User: The target is a sterol-binding protein from Alphaproteobacteria: MTSDALAQVTAGLKDAVGEDCGLGAVVKFDFGSEGVVVIDATAVPNIVDNEDRPAQCTLKQSIADFAAMSEGTLGAAQAMMTGRLKIEGDMGLAMRIDGALSRGR

The starting antibody Fv, with heavy (HC) and light (LC) chains each numbered sequentially, is: VH: QVQLVQSGAEVKKPGASVKVSCKASGYNFLFRSINWVRQAPRQGLEWMGMISGSGRTTRYAQKFKDRVTMTRDTSTSTVYMELSSLRSEDTAVYYCARLVRFLFENYFDYWGQGTLVTVSS VL: DIVMTQTPLSLSVTPGQPASISCRSSESLVSIYGANQLYWYLHKPGQPPQLLIYLASNRESGVPDRFSGSGSGTDFTLKISRVEAEDVGVYYCMQANLDSVTFGGGTKVEIK

Predicted structure:
């Protein structure tokens, strides 16, 4: 059963990805006990779901911190220095996520 | 598809206020801020401030801090920018723009069409 | 606030000739991962601004390869290898942090 907060984030990421966000890779938002959102952009249409599986880049944070970063009230550098965001895997891919989720379709 | 549609042109007298609207569509979520940027004749682009998607956070450029108010109507997905105590120097095209800000990128991906506000005696 | 200084204020360019625009920031724009968080916009009359270059050197989709961005830290350059009539407008560098958004003063590019 997906929480209301996770469902909201999932719906928003589906909307942001559209048909093809252009990443060409698998990216995971790992919210710990709150669940995951996986974006599989290796094929078109891209798939966004909550089934945990390996990704080329994983962003670990709380849903609350994800929302704060999206609103511009928490910076990525601050979040990483304080342990509120951890990025694992392909860092080049991580640097492209914001643009891809906005410039997709 | 993301769209930002602004209210129409306005003509105001010095000392009045103007309230420009920006209706967002084509995205239904996440805490993406709407920012306001203006351009006066023969001037550059000038950031005025932002309101978060939730409406809980506003930030205003120091130049406008005492005269600008940004608000949101969630039921109509509309953001408002109100500028008071207008002067002739406030004659400009006012744009709303959506800011992308997750991790490392901070840029405007979608812009409204612009609203001309003319302040003249 | 971060101050963004652009030079020159204007360029009058013969068609087909190169153009170069400089942007300097008062603080480093390099992220902890080495990304230069600097953006270039083109503002044409009657249109909203359009993104050309993101992260200092990457062309936005649909932007011709005659546009290139370079630089790091506090010093950045936008180059147009062969200026065409459609390139006329005002170019701005931009950064955004948590507190504010700052544009350079703009560089007007005209065809001579």
């Amino acid at each position: 059963m997906t929480s209301d907060a996770l469902a909201q984030v999932t719906a928003g990421l589906k909307d942001a990805v559209g048909e093809d966000c252009g990443l060409g890779a698998v990216v995971k938002f790992d919210f710990g006990s709150e669940g995951v959102v996986v974006i599989d952009a290796t094929a078109v249409p891209n798939i966004v779901d909550n089934e945990d599986r390996p990704a080329q880049c994983t962003l670990k944070q709380s849903i609350a911190d994800f929302a704060a970063m999206s609103e511009g009230t928490l910076g990525a550098a601050q979040a990483m220095m304080t342990g509120r965001l951890k990025i694992e895997g392909d860092m080049g891919l991580a640097m492209r996520i914001d643009g891809a989720l906005s410039r997709g379709r | 598809q993301v769209q930002l549609v602004q209210s129409g042109a306005e003509v105001k007298k010095p000392g009045a206020s103007v309230k420009v609207s920006c209706k967002a569509s084509g995205y239904n979520f996440l805490f993406r801020s709407i920012n306001w940027v203006r351009q006066a004749p023969r001037q550059g682009l000038e950031w005025m401030g932002m309101i978060s998607g939730s409406g809980r956070t506003t930030r205003y450029a120091q130049k406008f801090k005492d005269r600008v108010t940004m608000t949101r109507d969630t039921s109509t997905s509309t953001v408002y920018m109100e500028l008071s105590s207008l002067r002739s120097e406030d004659t400009a095209v006012y744009y709303c723009a959506r800011l992308v800000r997750f991790l490392f990128e901070n840029y405007f991906d979608y812009w409204g069409q612009g609203t001309l506000v003319t302040v003249s005696s | 606030d971060i101050v963004m200084t652009q030079t020159p204020l204007s360029l009058s360019v013969t068609p087909g000739q190169p153009a170069s625009i400089s942007c300097r920031s008062s603080e480093s724009l390099v992220s902890i991962y080495g990304a230069n968080q600097l953006y270039w916009y083109l503002h044409k009359p009657g249109q909203p601004p359009q993104l050309l270059i993101y992260l200092a050197s990457n062309r936005e989709s649909g932007v011709p390869d005659r546009f290139s961005g370079s630089g790091s830290g506090t010093d950045f350059t936008l180059k147009i290898s062969r200026v065409e009539a459609e390139d006329v407008g005002v170019y701005y560098c931009m950064q955004a942090n948590l507190d504010s958004v700052t544009f350079g003063g703009g560089t007007k590019v005209e065809i001579k």

Model: Every structure and effect on binding discussed here is a computational prediction, not a measurement.

User: What happens with HC Phe102His and HC Asp109Ser together?

Model: The mutant is predicted to bind more weakly than the starting design. In CDR-H3, HC Phe102 rests against target Phe66 and Asp98, while HC Asp109 has no consistent target contact. Histidine is more polar and may suit Phe66 less well, but the mutant cannot be placed reliably, and neither substitution can be blamed alone.

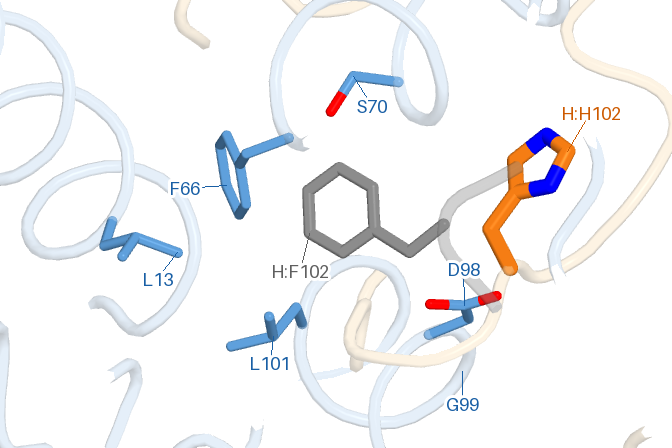
HC Phe102His is overlaid on the earlier pose, with the old side chain gray, the new one orange, and target residues including Phe66 and Asp98 blue. Only one of the repeated predictions is pictured each time, with dashes for its possible hydrogen bonds; the description keeps to bonds found in a majority of the models.

User: What about HC Glu105Ile?

Model: Predicted binding is reduced. This CDR-H3 glutamate forms a salt bridge with target Arg103 and hydrogen bonds with target Asp98 and Gly99. The mutant's contacts are uncertain, but isoleucine cannot pair with a positive charge, which is a likely cost.

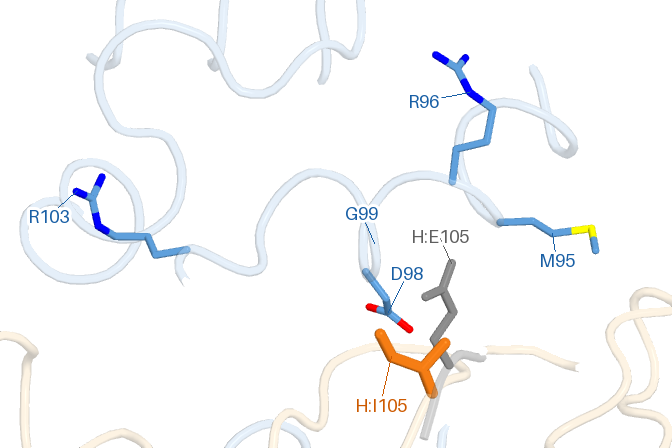
HC Glu105Ile is shown with target Asp98, Gly99 and Arg103.

User: And HC Arg101Lys with HC Asp109Thr?

Model: The pair is expected to hurt. HC Arg101 in CDR-H3 lies against target Gly72. Lysine keeps its charge, while threonine removes the charge at HC position 109. With no dependable pose for the mutant, contacts cannot say which matters.

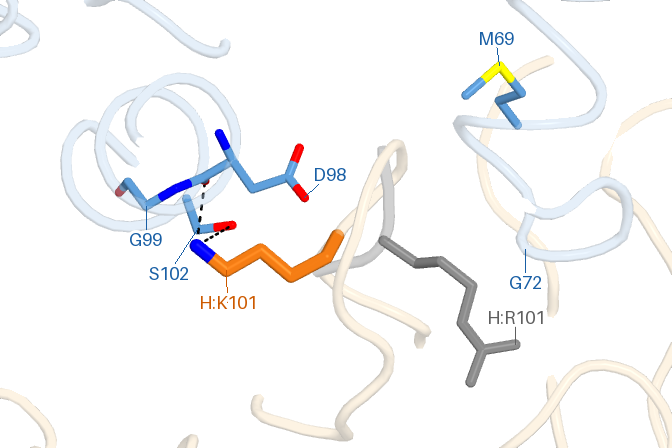
HC Arg101Lys appears with target Met69, Gly72 and Ser102.

User: How does HC Phe102Arg fare alone?

Model: It is computed to be unfavorable. A flexible, charged side chain replaces the ring beside target Phe66. Its placement is unresolved, but the result suggests a preference for a hydrophobic residue, consistent with the histidine mutant.

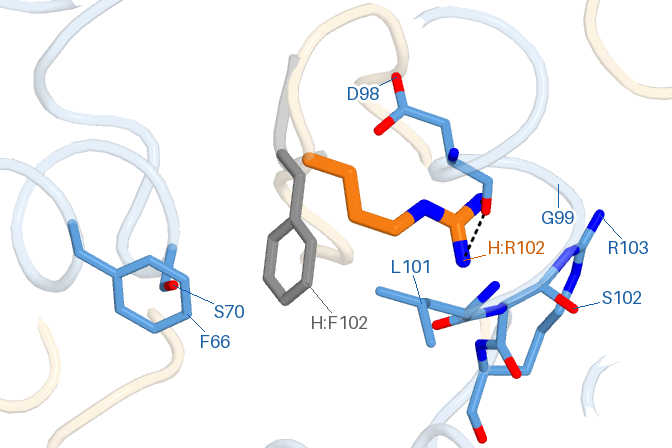
HC Phe102Arg is shown among target Phe66, Asp98 and Leu101.

User: What does HC Asp109Tyr do?

Model: This mutant is inferior by the score. The aspartate makes no lasting target contact and the mutant has no trustworthy pose, so contacts offer no explanation. HC Asp109 may support the base of CDR-H3, which would also fit the losses in the pairs containing serine or threonine here.

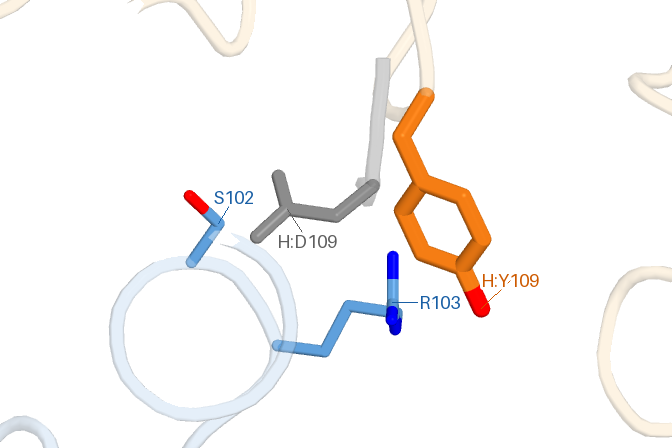
HC Asp109Tyr is drawn with target Ser102 and Arg103.

User: What about HC Leu103Arg with LC Leu98Ile?

Model: Weaker binding is predicted. HC Leu103 in CDR-H3 nestles against target Leu59 and Ile97, and LC Leu98 in CDR-L3 meets target Leu74 and Gly75. Putting arginine among hydrophobic residues is plausibly costly, although the new contacts are uncertain and isoleucine's different branching could contribute.

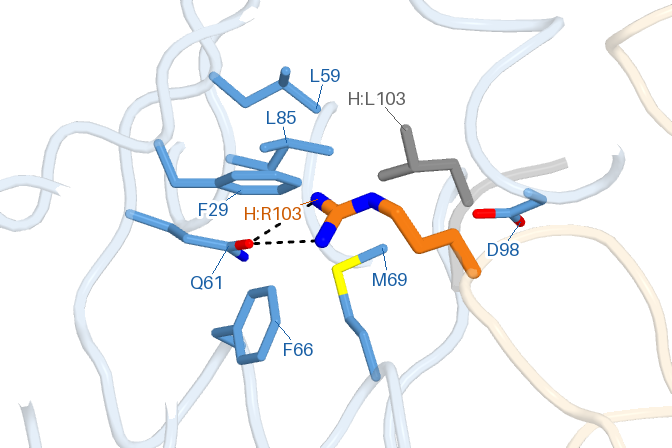
HC Leu103Arg appears with target Phe29, Leu59 and Phe66.

User: And HC Leu30Pro?

Model: Predicted binding is essentially unchanged. The CDR-H1 leucine has no regular target partner, and proline only grazes target Glu71. A hydrogen bond from HC Tyr107 to target Arg103 disappears without evident net cost. The starting sequence remains the working design.

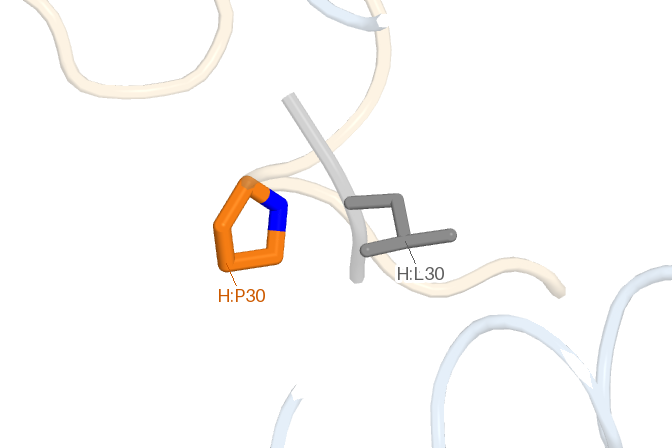
HC Leu30Pro is shown with the old binder overlaid on the new pose and no target residue near enough to draw.

User: What comes of HC Arg32Lys with HC Arg101Ser?

Model: The mutant is predicted to bind far more tightly and becomes the working design. Where HC Arg101 leans on target Gly72, serine hydrogen bonds to the backbone of target Met69. HC position 32 in CDR-H1 only skims the target with either residue. HC Leu103 gains contact with target Ala94, while HC Phe102 stops packing against target Asp98. The small serine may let CDR-H3 seat better, but the gain belongs to the pair.

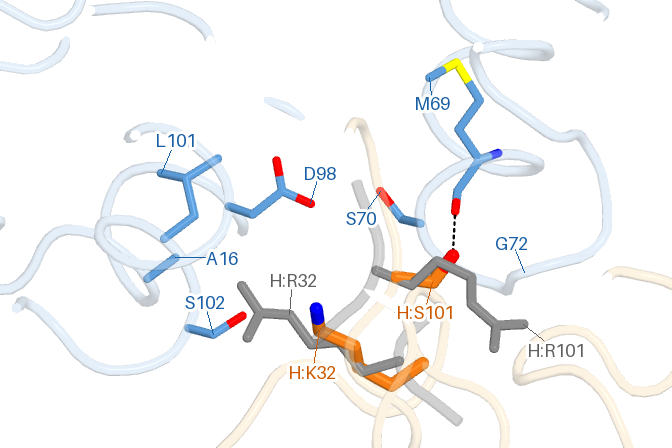
HC Arg101Ser and HC Arg32Lys are shown with target Met69, Ser70, Gly72 and Ser102.

User: From there, what does HC Met50Asp do?

Model: It is expected to hurt. The CDR-H2 methionine brushes target Glu71 and Thr73, whereas aspartate holds no contact. HC Phe102 also loses a backbone hydrogen bond to target Asp98, and HC Leu103 loses target Ala94. A negative charge near Glu71 may be unwelcome, or methionine may help support the loops.

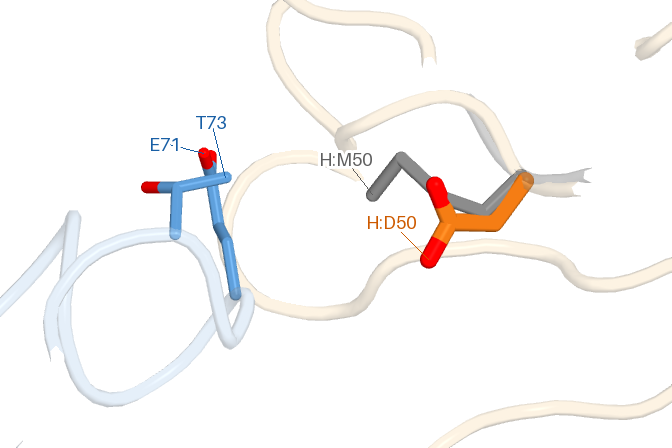
HC Met50Asp appears with target Glu71 and Thr73.

User: How about HC Val100Ile with HC Phe102Asp?

Model: Predicted binding is greatly reduced. In the working design, HC Val100 touches target Ser102, and HC Phe102 sits in a hydrophobic pocket of target Phe29, Leu59, Phe66, Met69 and Ile97. No reliable complex emerges for the mutant. Aspartate would probably leave the pocket underfilled and bury a charge, though the added bulk of isoleucine may also matter.

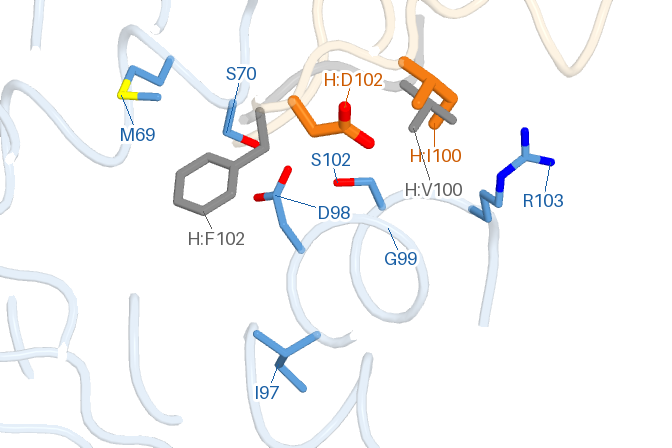
HC Phe102Asp and HC Val100Ile are drawn with target Met69, Ile97 and Ser102.

User: What about LC Tyr33Phe?

Model: Predicted binding is improved, and the substitution joins the working design. The CDR-L1 tyrosine contacts target Met80 and Met91, while phenylalanine contacts target Ile87, Met91 and Met95. Removing the hydroxyl probably suits this nonpolar patch. CDR-H3 adjusts too: HC Phe104 gains packing against target Asp98, HC Phe102 loses its backbone bond to that residue, and HC Leu103 loses target Ala94.

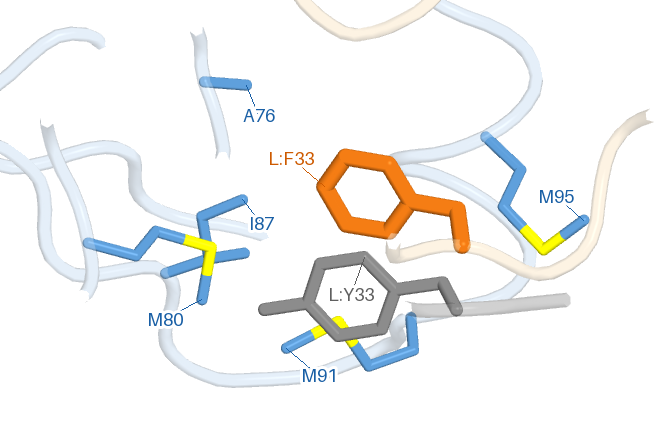
LC Tyr33Phe is shown among target Met80, Ile87, Met91 and Met95.

User: And LC Ser31Ala with LC Glu60Asp?

Model: The pair is computed to be favorable and is carried forward. LC position 31 in CDR-L1 has no persistent target contact before or after. In CDR-L2, the new aspartate just reaches target Arg105, which the glutamate does not steadily touch. Charge attraction might help, but so faint a contact does not explain the gain.

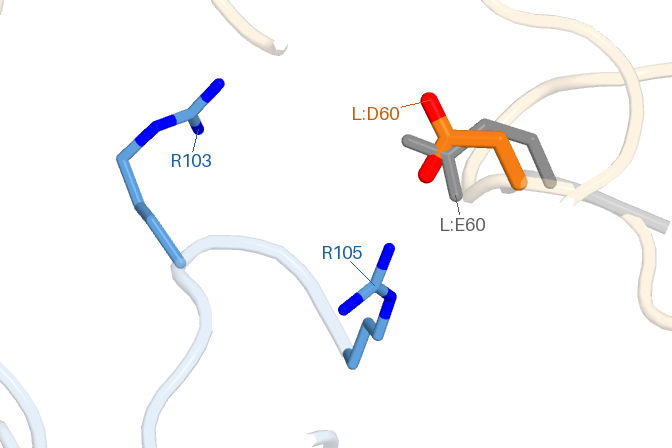
LC Glu60Asp appears with target Arg103 and Arg105.

User: What happens with HC Ser52His and LC Phe33Val?

Model: This mutant is predicted to bind far more weakly. HC Ser52 in CDR-H2 lies against target Glu71, and LC Phe33 now covers target Met91, Ala94 and Met95. Valine may be too short for that patch, and histidine may crowd Glu71, but the mutant's position is too uncertain to tell.

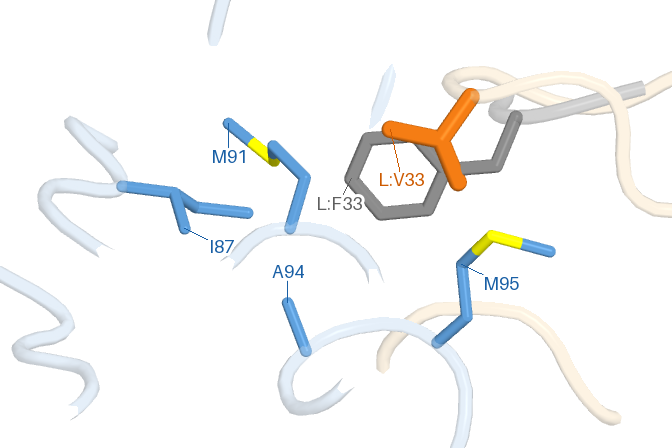
LC Phe33Val is shown with target Met91, Ala94 and Met95.

User: How do HC Lys32Ser and HC Tyr107Ala fare?

Model: They are expected to hurt badly. HC Tyr107 in CDR-H3 lies along target Arg105 and hydrogen bonds to it, and alanine does neither. HC position 32 stays marginal. HC Arg59 also loses its bond to the backbone of target Thr73, and HC Leu103 loses target Ile87. The missing tyrosine seems the likelier cause, though it is not tested alone.

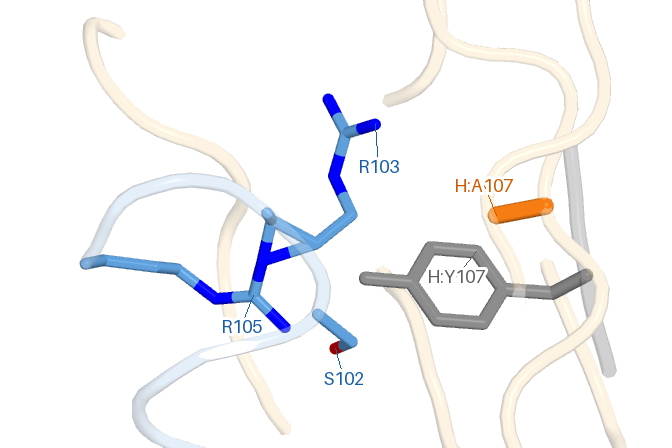
HC Tyr107Ala is drawn with target Ser102, Arg103 and Arg105.

User: What about HC Leu99Val with HC Glu105Leu?

Model: The mutant is far inferior by the score. Leucine at HC position 105 keeps the backbone bond and packing with target Asp98 and removes a close pairing of negative charges, but forfeits the salt bridge, now with target Arg105. Valine at HC position 99 loses light contact with target Glu71 and Gly72. Elsewhere, HC Ser33 loses packing against target Glu71, and HC Arg59 releases target Thr73. Together with HC Glu105Ile, this suggests that the salt bridge outweighs the repulsion.

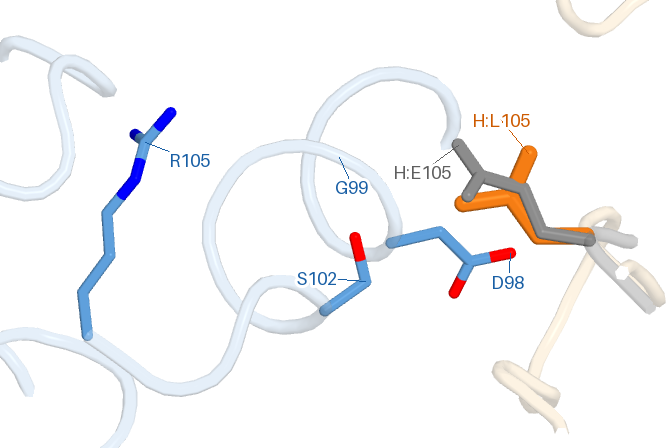
HC Glu105Leu appears with target Asp98 and Arg105.

User: And HC Ser52His with LC Ser61Asn?

Model: Predicted binding falls sharply. Histidine still meets target Glu71, which gains a salt bridge from HC Arg56 and a hydrogen bond from HC Thr57 but loses its contacts with HC Ser33. HC Phe31 leaves target Ala67, and HC Phe102 gains target Asp98. In CDR-L2, LC position 61 merely shifts a glancing contact from target Gly104 to Arg103. Both mutants containing HC His52 fare poorly, suggesting that its bulk disturbs the fit despite the new bonds, though neither isolates it.

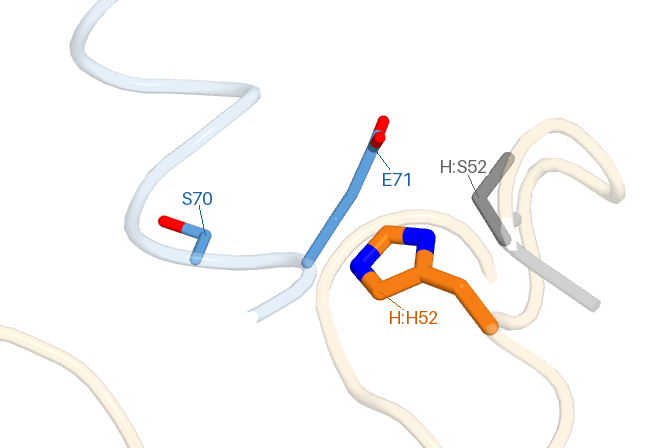
HC Ser52His is shown beside target Ser70 and Glu71.

User: What do HC Ser33Thr and LC Leu98Asp do?

Model: They are computed to be strongly unfavorable. In CDR-H1, threonine preserves serine's packing and hydrogen bond with target Glu71. LC Leu98 spans target Thr73, Leu74 and Gly75, whereas aspartate misses Gly75, and HC Leu103 loses target Ile87. A charge against target Leu74 is a plausible cost, although threonine may share the responsibility.

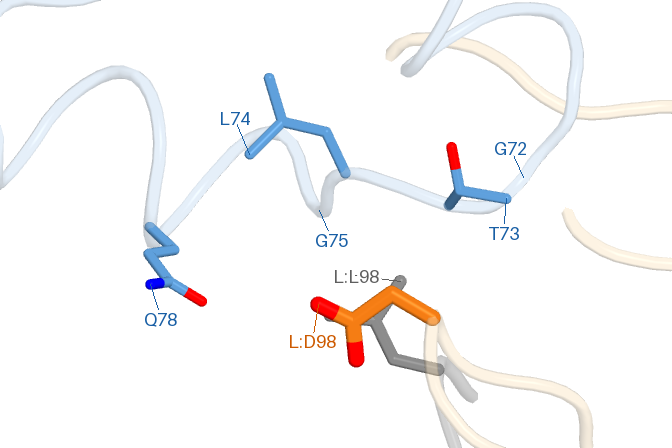
LC Leu98Asp appears with target Thr73, Leu74 and Gly75.

User: Which design is best overall?

Model: It is the working design carrying HC Arg32Lys, HC Arg101Ser, LC Ser31Ala, LC Tyr33Phe and LC Glu60Asp. It is predicted to bind far more tightly than the start, with a confidently modelled interface.

Its sequence is: VH: QVQLVQSGAEVKKPGASVKVSCKASGYNFLFKSINWVRQAPRQGLEWMGMISGSGRTTRYAQKFKDRVTMTRDTSTSTVYMELSSLRSEDTAVYYCARLVSFLFENYFDYWGQGTLVTVSS VL: DIVMTQTPLSLSVTPGQPASISCRSSESLVAIFGANQLYWYLHKPGQPPQLLIYLASNRDSGVPDRFSGSGSGTDFTLKISRVEAEDVGVYYCMQANLDSVTFGGGTKVEIK

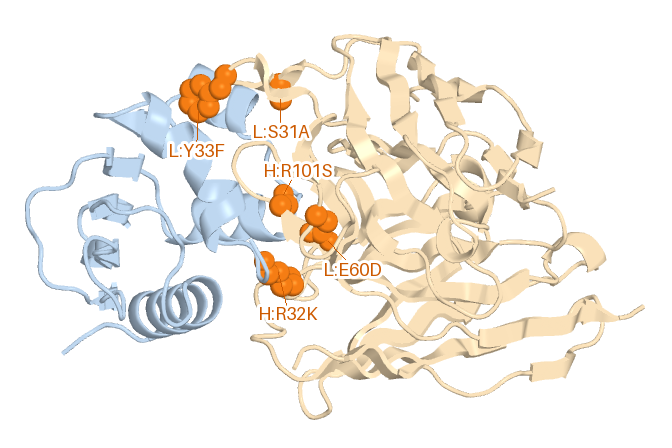
The whole complex shows the target in pale blue, the binder in pale orange, and side chains that differ from the start as orange spheres.

User: What does this target want from a binder?

Model: The predictions favor a hydrophobic CDR-H3 tip, with HC Phe102 in the pocket around target Phe66, HC Leu103 against target Leu59 and Ile87, and HC Phe104 on target Met95. The backbone of HC residues 103 to 105 hydrogen bonds to target Asp98. Alongside, they favor a nonpolar ring at LC position 33 against target Met91 and Met95, and leucine at LC position 98 against the target loop around Leu74.

Around that core, they favor specific polar partners: HC Glu105 and Tyr107 for target Arg105, HC Arg59 for target Thr73, and small serines at HC position 101 by target Met69 and HC positions 33 and 52 by target Glu71.

They disfavor charge at HC position 102, a hydrophobic replacement for HC Glu105, aspartate at HC position 50, and replacing HC Asp109 despite its lack of steady contact. On the weaker evidence of paired substitutions, they also argue against charge at HC position 103 or LC position 98, bulk at HC position 52, and removing the rings of HC Tyr107 or LC Phe33.